The starting design was a 112-residue nanobody, modelled against a largely helical face of its target, a DUF4468 domain-containing protein from Bizionia.

Target sequence: MKKTKQLLFAITALITLNLFSQDISIHNNIALVNGKEYVSINKKKSDEYSISSLKTNEKNIVVKTNKRFNTYKNEYVLLPTVTFVDLNKTWDFETESITNEKDVIRFIYNLKIVSLSGEVNKEMALEYYDYFEKQSKTQSQN

Starting nanobody: EVQLVESGGGLVQAGGSLRLSCVASGITLSKRVMAWYRQPPGNERDWVATILGSHVNYADSVKGRFTVSRDNAKNTLYLQMNSLEPEDTATYYCWDFYGNIWGQGTLVTVSS

Backbone model:
Amino acid sequence: MKKTKQLLFAITALITLNLFSQDISIHNNIALVNGKEYVSINKKKSDEYSISSLKTNEKNIVVKTNKRFNTYKNEYVLLPTVTFVDLNKTWDFETESITNEKDVIRFIYNLKIVSLSGEVNKEMALEYYDYFEKQSKTQSQN
Amino acid sequence: EVQLVESGGGLVQAGGSLRLSCVASGITLSKRVMAWYRQPPGNERDWVATILGSHVNYADSVKGRFTVSRDNAKNTLYLQMNSLEPEDTATYYCWDFYGNIWGQGTLVTVSS
């Protein structure tokens, strides 16, 4: 009885914690979001990987990790550059909250830039690209 | 210490309205890409809307019924929900894109 109540309490606590954060995992070059297969990841180099649709095998996104100067920290940091292949548009992330493969997966999933079937929503991708480009230019002029 | 705190959830009859608030501390909302998500009971977290600058993108299921706004003086993001339906029942979360910060959520229950 005590053991059963402790186990039930621990399971409930784990479920509650998972409700506040998305579970992103990568197994056998497949990214899963909350246990569901989402996209495939193919590493070509130590600093470069691609993200492809599982349905079509089309390479939709190329990610390269670059050394960039962070003006707030007054130091260089390693941050990803994301290129949307069909749009020929490149995003530079300027936050250390988006640094690894899981962070990029969370980004494209949460903003609905890449659908559950692994296809790029070109309209949303361009809208966010235009917004981020405008913000980057405004910050650099300030 | 960045924190987002949602409030304004509750029980409302179908066809009714609610306004949710997300109060931020440790960041300045006016310069952030922010979003509203919702998690229906027993289901995955669904995107509701994203505000980027002065532009707001809405999920098709809420377009025309929900409105996102922010009050920069109060550092608060709002979700005005009108014409509520039982399918809108969920825990609602605000999200800061750049910080990858989620609030603890506020429960909205729409009774038929």

Numbering runs sequentially along each chain, not by an antibody scheme, and residues are the binder's unless marked as the target's. V33 in CDR1 and T50, L52, H55 and N57 in CDR2 met the helix bearing target E127, Y128 and Y131. In CDR3, F97 lay among target F93, I98, F107, L111 and F132, while Y98 lined an adjoining target loop. Framework Y37 and W47 rested on target N110, K112 and M124.

Every structure and every effect on binding here was computed rather than measured.

## Variant 1: Y98H

Introducing Y98H was predicted to raise binding. Tyrosine had made backbone hydrogen bonds to target T95 and S97. The smaller histidine bonded instead to the backbone of target E94 and kept contact with target F132, perhaps fitting this loop edge more comfortably. The variant became the incumbent, the best design so far and the base for further mutations.

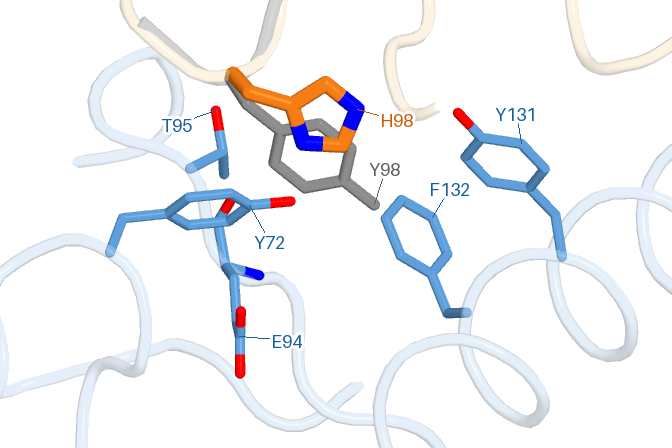
Y98H near target E94, T95 and F132, with the old binder laid onto the new pose (old side chain gray, new orange, target blue). The close-ups each come from a single predicted structure, whose polar contacts are dashed; the description keeps to bonds found in a majority of the models.

## Variant 2: R32D, L52R, F97W

Carrying R32D, L52R and F97W, the binder was predicted to bind far worse than the incumbent. It could not be placed reliably, so no mutation could be singled out. Charge where L52 had met target Y128 and Y131, or extra bulk in the hydrophobic site around F97, may have been disruptive.

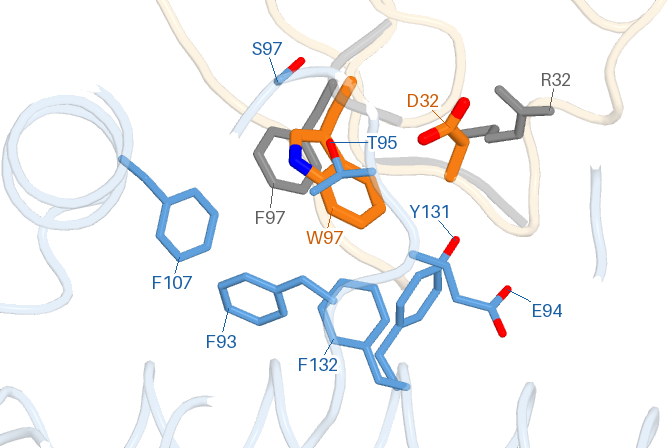
F97W and R32D laid onto the earlier pose, with target F93, F107, Y131 and F132.

## Variant 3: L52F, H55R, N57F

L52F, H55R and N57F rendered the binder far more potent in predicted binding. F52 kept leucine's partners, target E127, Y128 and Y131, and R55 added a salt bridge to that glutamate. Where N57 had touched only target M124 in the incumbent, F57 also reached target E127 and Y128. Broader aromatic coverage and charge pairing plausibly shared the gain, and all three mutations were carried forward.

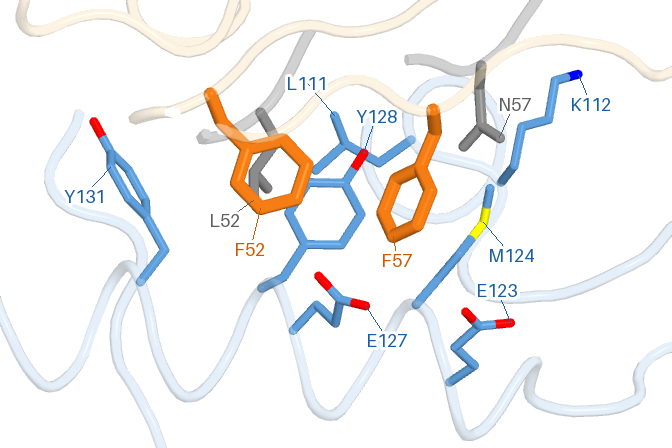
L52F and N57F beside target M124, E127, Y128 and Y131.

## Variant 4: K31R

Introducing K31R was expected to leave binding intact. Lysine had grazed target Y131, whereas R31 made a backbone hydrogen bond to it, and R45 gained a bond to the backbone of target F20. The extra bonds brought no evident advantage, so K31 stayed.

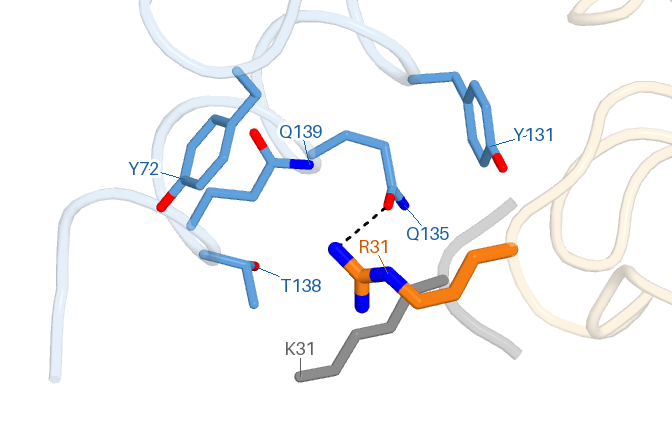
K31R beside target Y131 and Q135.

## Variant 5: K31H, F52G, F57V

With K31H, F52G and F57V, the binder bound far worse than the incumbent in the calculation. No dependable complex emerged. Removing both rings that had covered target E127 and Y128 was a likely cause, although K31H was not tested separately.

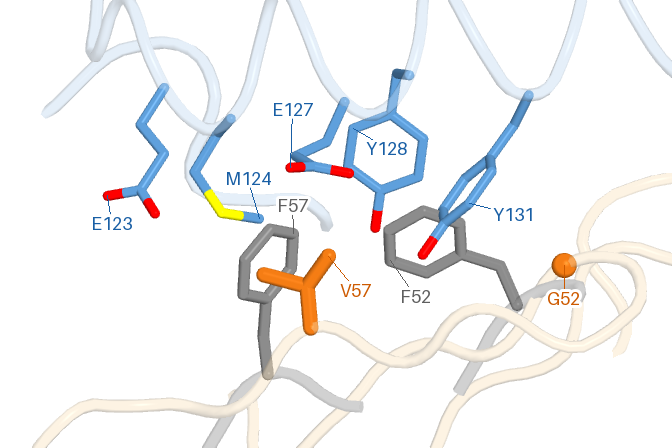
F57V and F52G with target M124, E127, Y128 and Y131.

## Variant 6: H98S

H98S left predicted potency about equal to the incumbent's. Histidine had by now made backbone hydrogen bonds to target T95 and S97, and serine kept the latter. Main-chain bonding needs no particular side chain, which may explain the tolerance. H98 was retained.

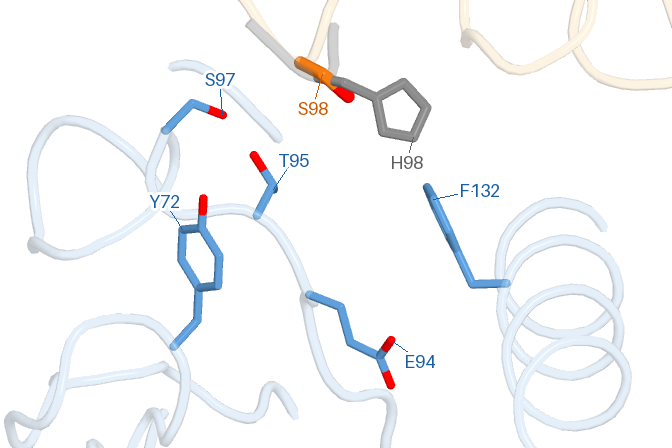
H98S near target T95, S97 and F132.

## Variant 7: K31N, F97L, G99K

Introducing K31N, F97L and G99K raised predicted binding. Glycine had only brushed the target loop, but K99 lay against target E96 and formed a salt bridge with it. L97 gave up most of phenylalanine's hydrophobic contacts, keeping target F107 and adding a backbone hydrogen bond to target S97. N31 made a backbone bond to target Y131.

The salt bridge was an attractive explanation, since a similar bond at position 31 had made no difference in variant 4, but it was not isolated. All three mutations entered the incumbent.

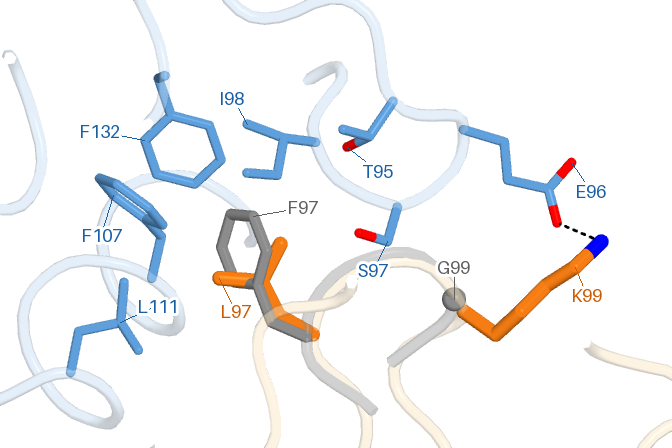
F97L and G99K beside target E96, S97 and F107.

## Variant 8: R55Y, K99R, N100D

Carrying R55Y, K99R and N100D, the binder was expected to bind far worse. Its position became uncertain, leaving no new contacts to interpret. The mutations had altered three polar pairings at once: R55 with target E127, K99 with target E96, and N100 with target R106.

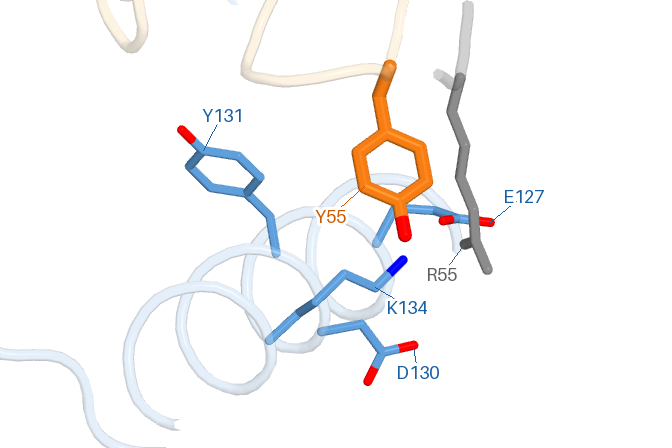
R55Y with target E127, D130, Y131 and K134.

## Variant 9: N31K, V33I, K99E

N31K, V33I and K99E made the binder far less potent in the prediction. K31 lost the backbone bond to target Y131, while the larger I33 additionally reached target L111. E99 lost the salt bridge and found no stable partner. Repulsion from target E96 probably contributed, though the other mutations may also have mattered.

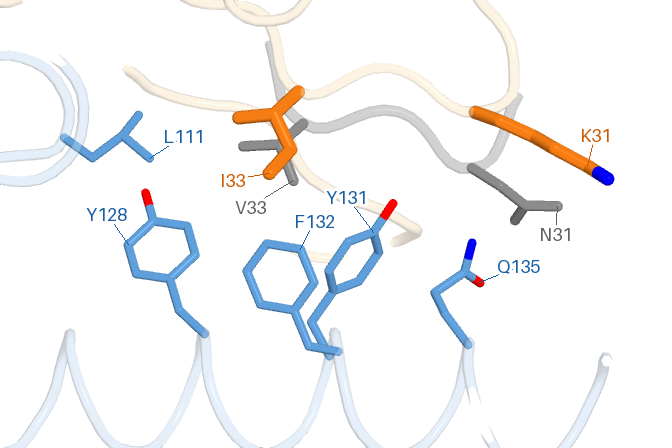
V33I and N31K near target L111, Y131 and F132.

## Variant 10: F52L, G53R, H98L

Introducing F52L, G53R and H98L sharply lowered computed binding. R53 formed salt bridges with target E127 and D130 but sat near the like-charged target K134. The binder shifted, with L52 losing target Y131 and L98 trading the bond to target S97 for contact with target I11. The new salt bridges apparently could not make up for the disturbed fit.

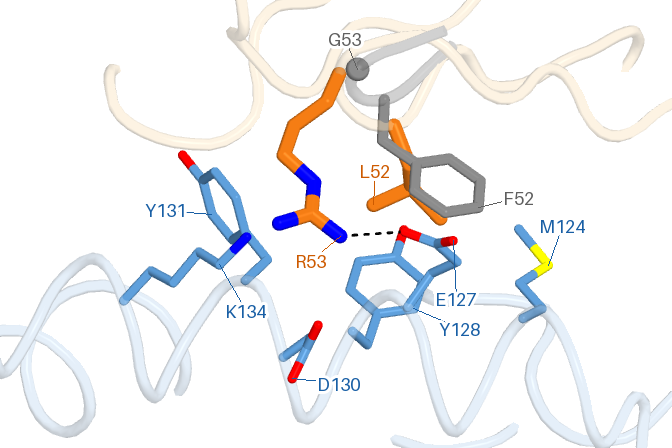
F52L and G53R near target E127, D130, Y131 and K134, with the old binder laid onto the new pose.

## Variant 11: S54K

Carrying S54K, the binder was predicted to bind like the incumbent. Neither serine nor lysine engaged the target consistently. Y37 lost a hydrogen bond to target N110 at no apparent cost, suggesting that this bond was dispensable. S54 stayed.

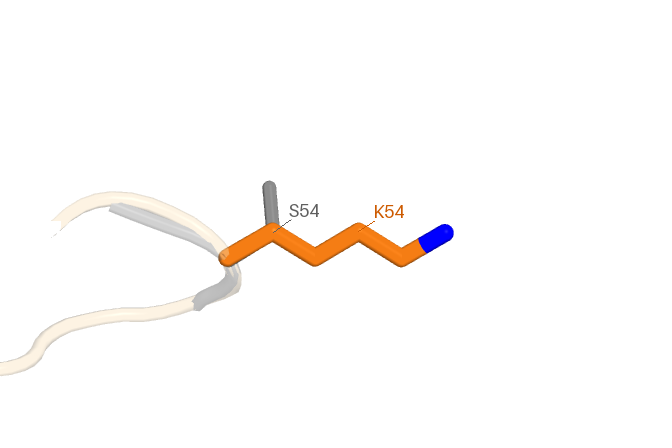
S54K, with no target residue close enough to draw.

## Variant 12: R55V

R55V rendered the binder less potent in the model. Arginine had lain along target E127 and paired with its charge, whereas the short, neutral valine scarcely reached it. As a lone mutation, this gave direct support for keeping a long, basic side chain here.

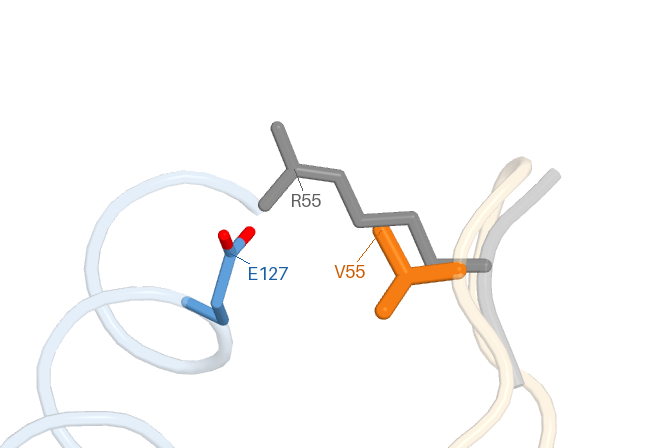
R55V beside target E127.

## Variant 13: G53S, F57L, N100L

Introducing G53S, F57L and N100L was predicted to lower binding. The binder moved, and S53 only skimmed target K134. L57 met target E123 and M124 but lost target E127 and Y128. L100, whose side chain cannot hydrogen bond, left target R106 for target T16. Either loss may have helped unseat the binder.

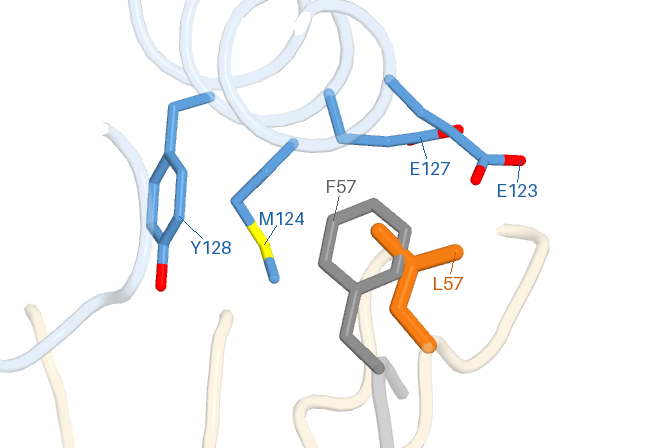
F57L near target E123, M124, E127 and Y128.

## Variant 14: F52Y

With F52Y alone, the binder was computed to bind far worse than the incumbent. Tyrosine still touched target E127, Y128 and Y131, but V33 lost target F132, F57 lost target Y128, and Y37 lost a bond to target N110. The added hydroxyl may have been hard to accommodate in a snug site, although the contacts did not fully explain so large a drop.

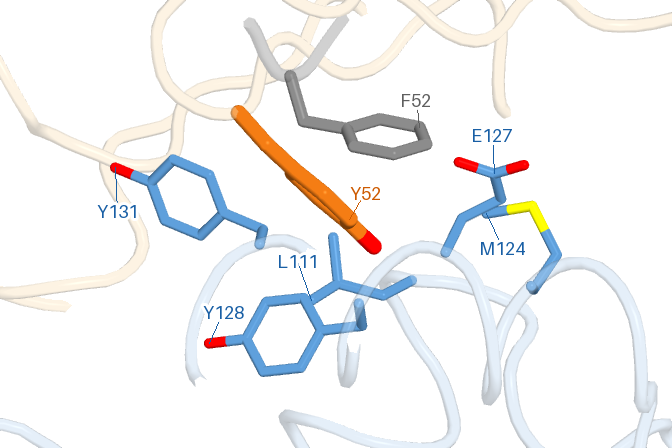
F52Y among target L111, M124, E127, Y128 and Y131.

## Variant 15: F57L, L97N, N100S

F57L, L97N and N100S left the binder far less potent by prediction. L57 kept the same helix partners and S100 still bonded to target R106. N97, however, lost the backbone bond to target S97 and made only glancing contact with target F107 and L111. A polar amide in this hydrophobic site was the leading suspect, though an unproven one.

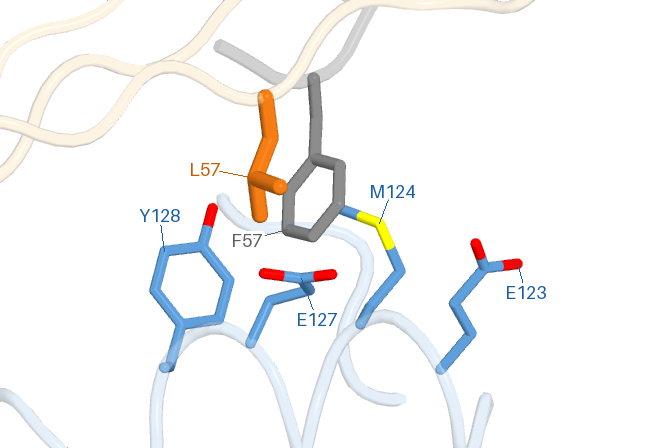
F57L with target E123, M124, E127 and Y128.

## Variant 16: F57G, L97Q, K99E

Introducing F57G, L97Q and K99E was expected to lower binding greatly. No trustworthy arrangement was found. Judging from the old contacts, the mutations stripped a ring from the target helix, put a polar group by target F107 and set an acid opposite target E96, any of which could have hurt.

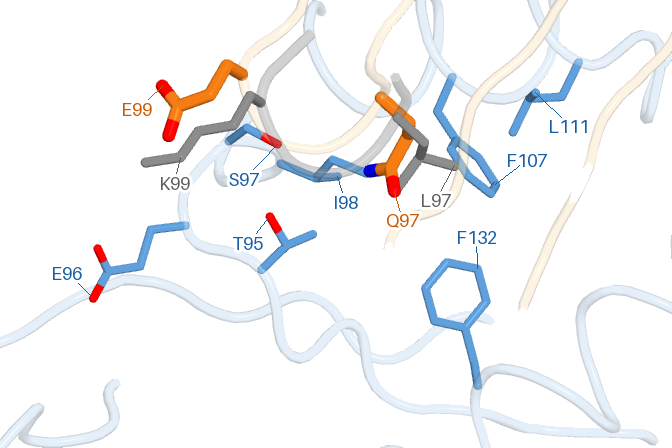
L97Q and K99E with target E96, S97, F107 and L111.

## The resulting design

Variant 7 was the best overall, carrying K31N, L52F, H55R, N57F, F97L, Y98H and G99K. Its interface was modelled with confidence, and its predicted binding was far better than the starting design's.

Final sequence: EVQLVESGGGLVQAGGSLRLSCVASGITLSNRVMAWYRQPPGNERDWVATIFGSRVFYADSVKGRFTVSRDNAKNTLYLQMNSLEPEDTATYYCWDLHKNIWGQGTLVTVSS

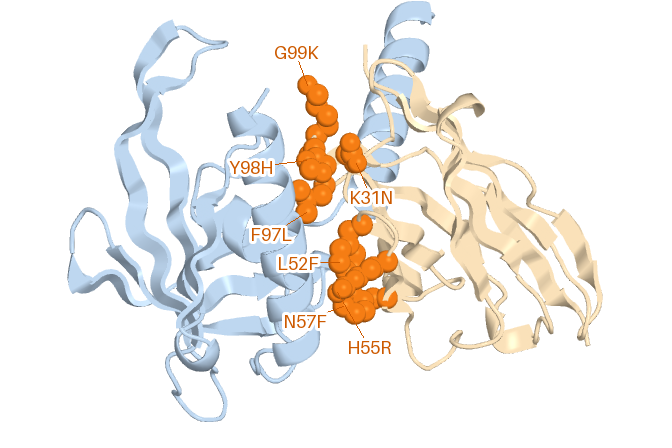
The whole final complex, with the target pale blue, the binder pale orange and side chains that differ from the start as orange spheres.

## What the target favored

The predictions favored phenylalanines at binder positions 52 and 57, covering the target helix from M124 to Y131, and arginine at 55 paired with target E127. In CDR3 they favored a hydrophobic residue such as leucine at 97 against target F107, lysine at 99 facing target E96, and asparagine at 100 bonded to target R106. Of these positions, only 52 and 55 were tested singly. V33, Y37, W47 and W95 supplied supporting contacts, while 31, 54 and 98 tolerated some change.

The predictions argued against tyrosine at 52 and valine at 55. With less certainty, because the mutations came in groups, they also disfavored shrinking either phenylalanine, placing a polar side chain at 97, or putting an acid at 99.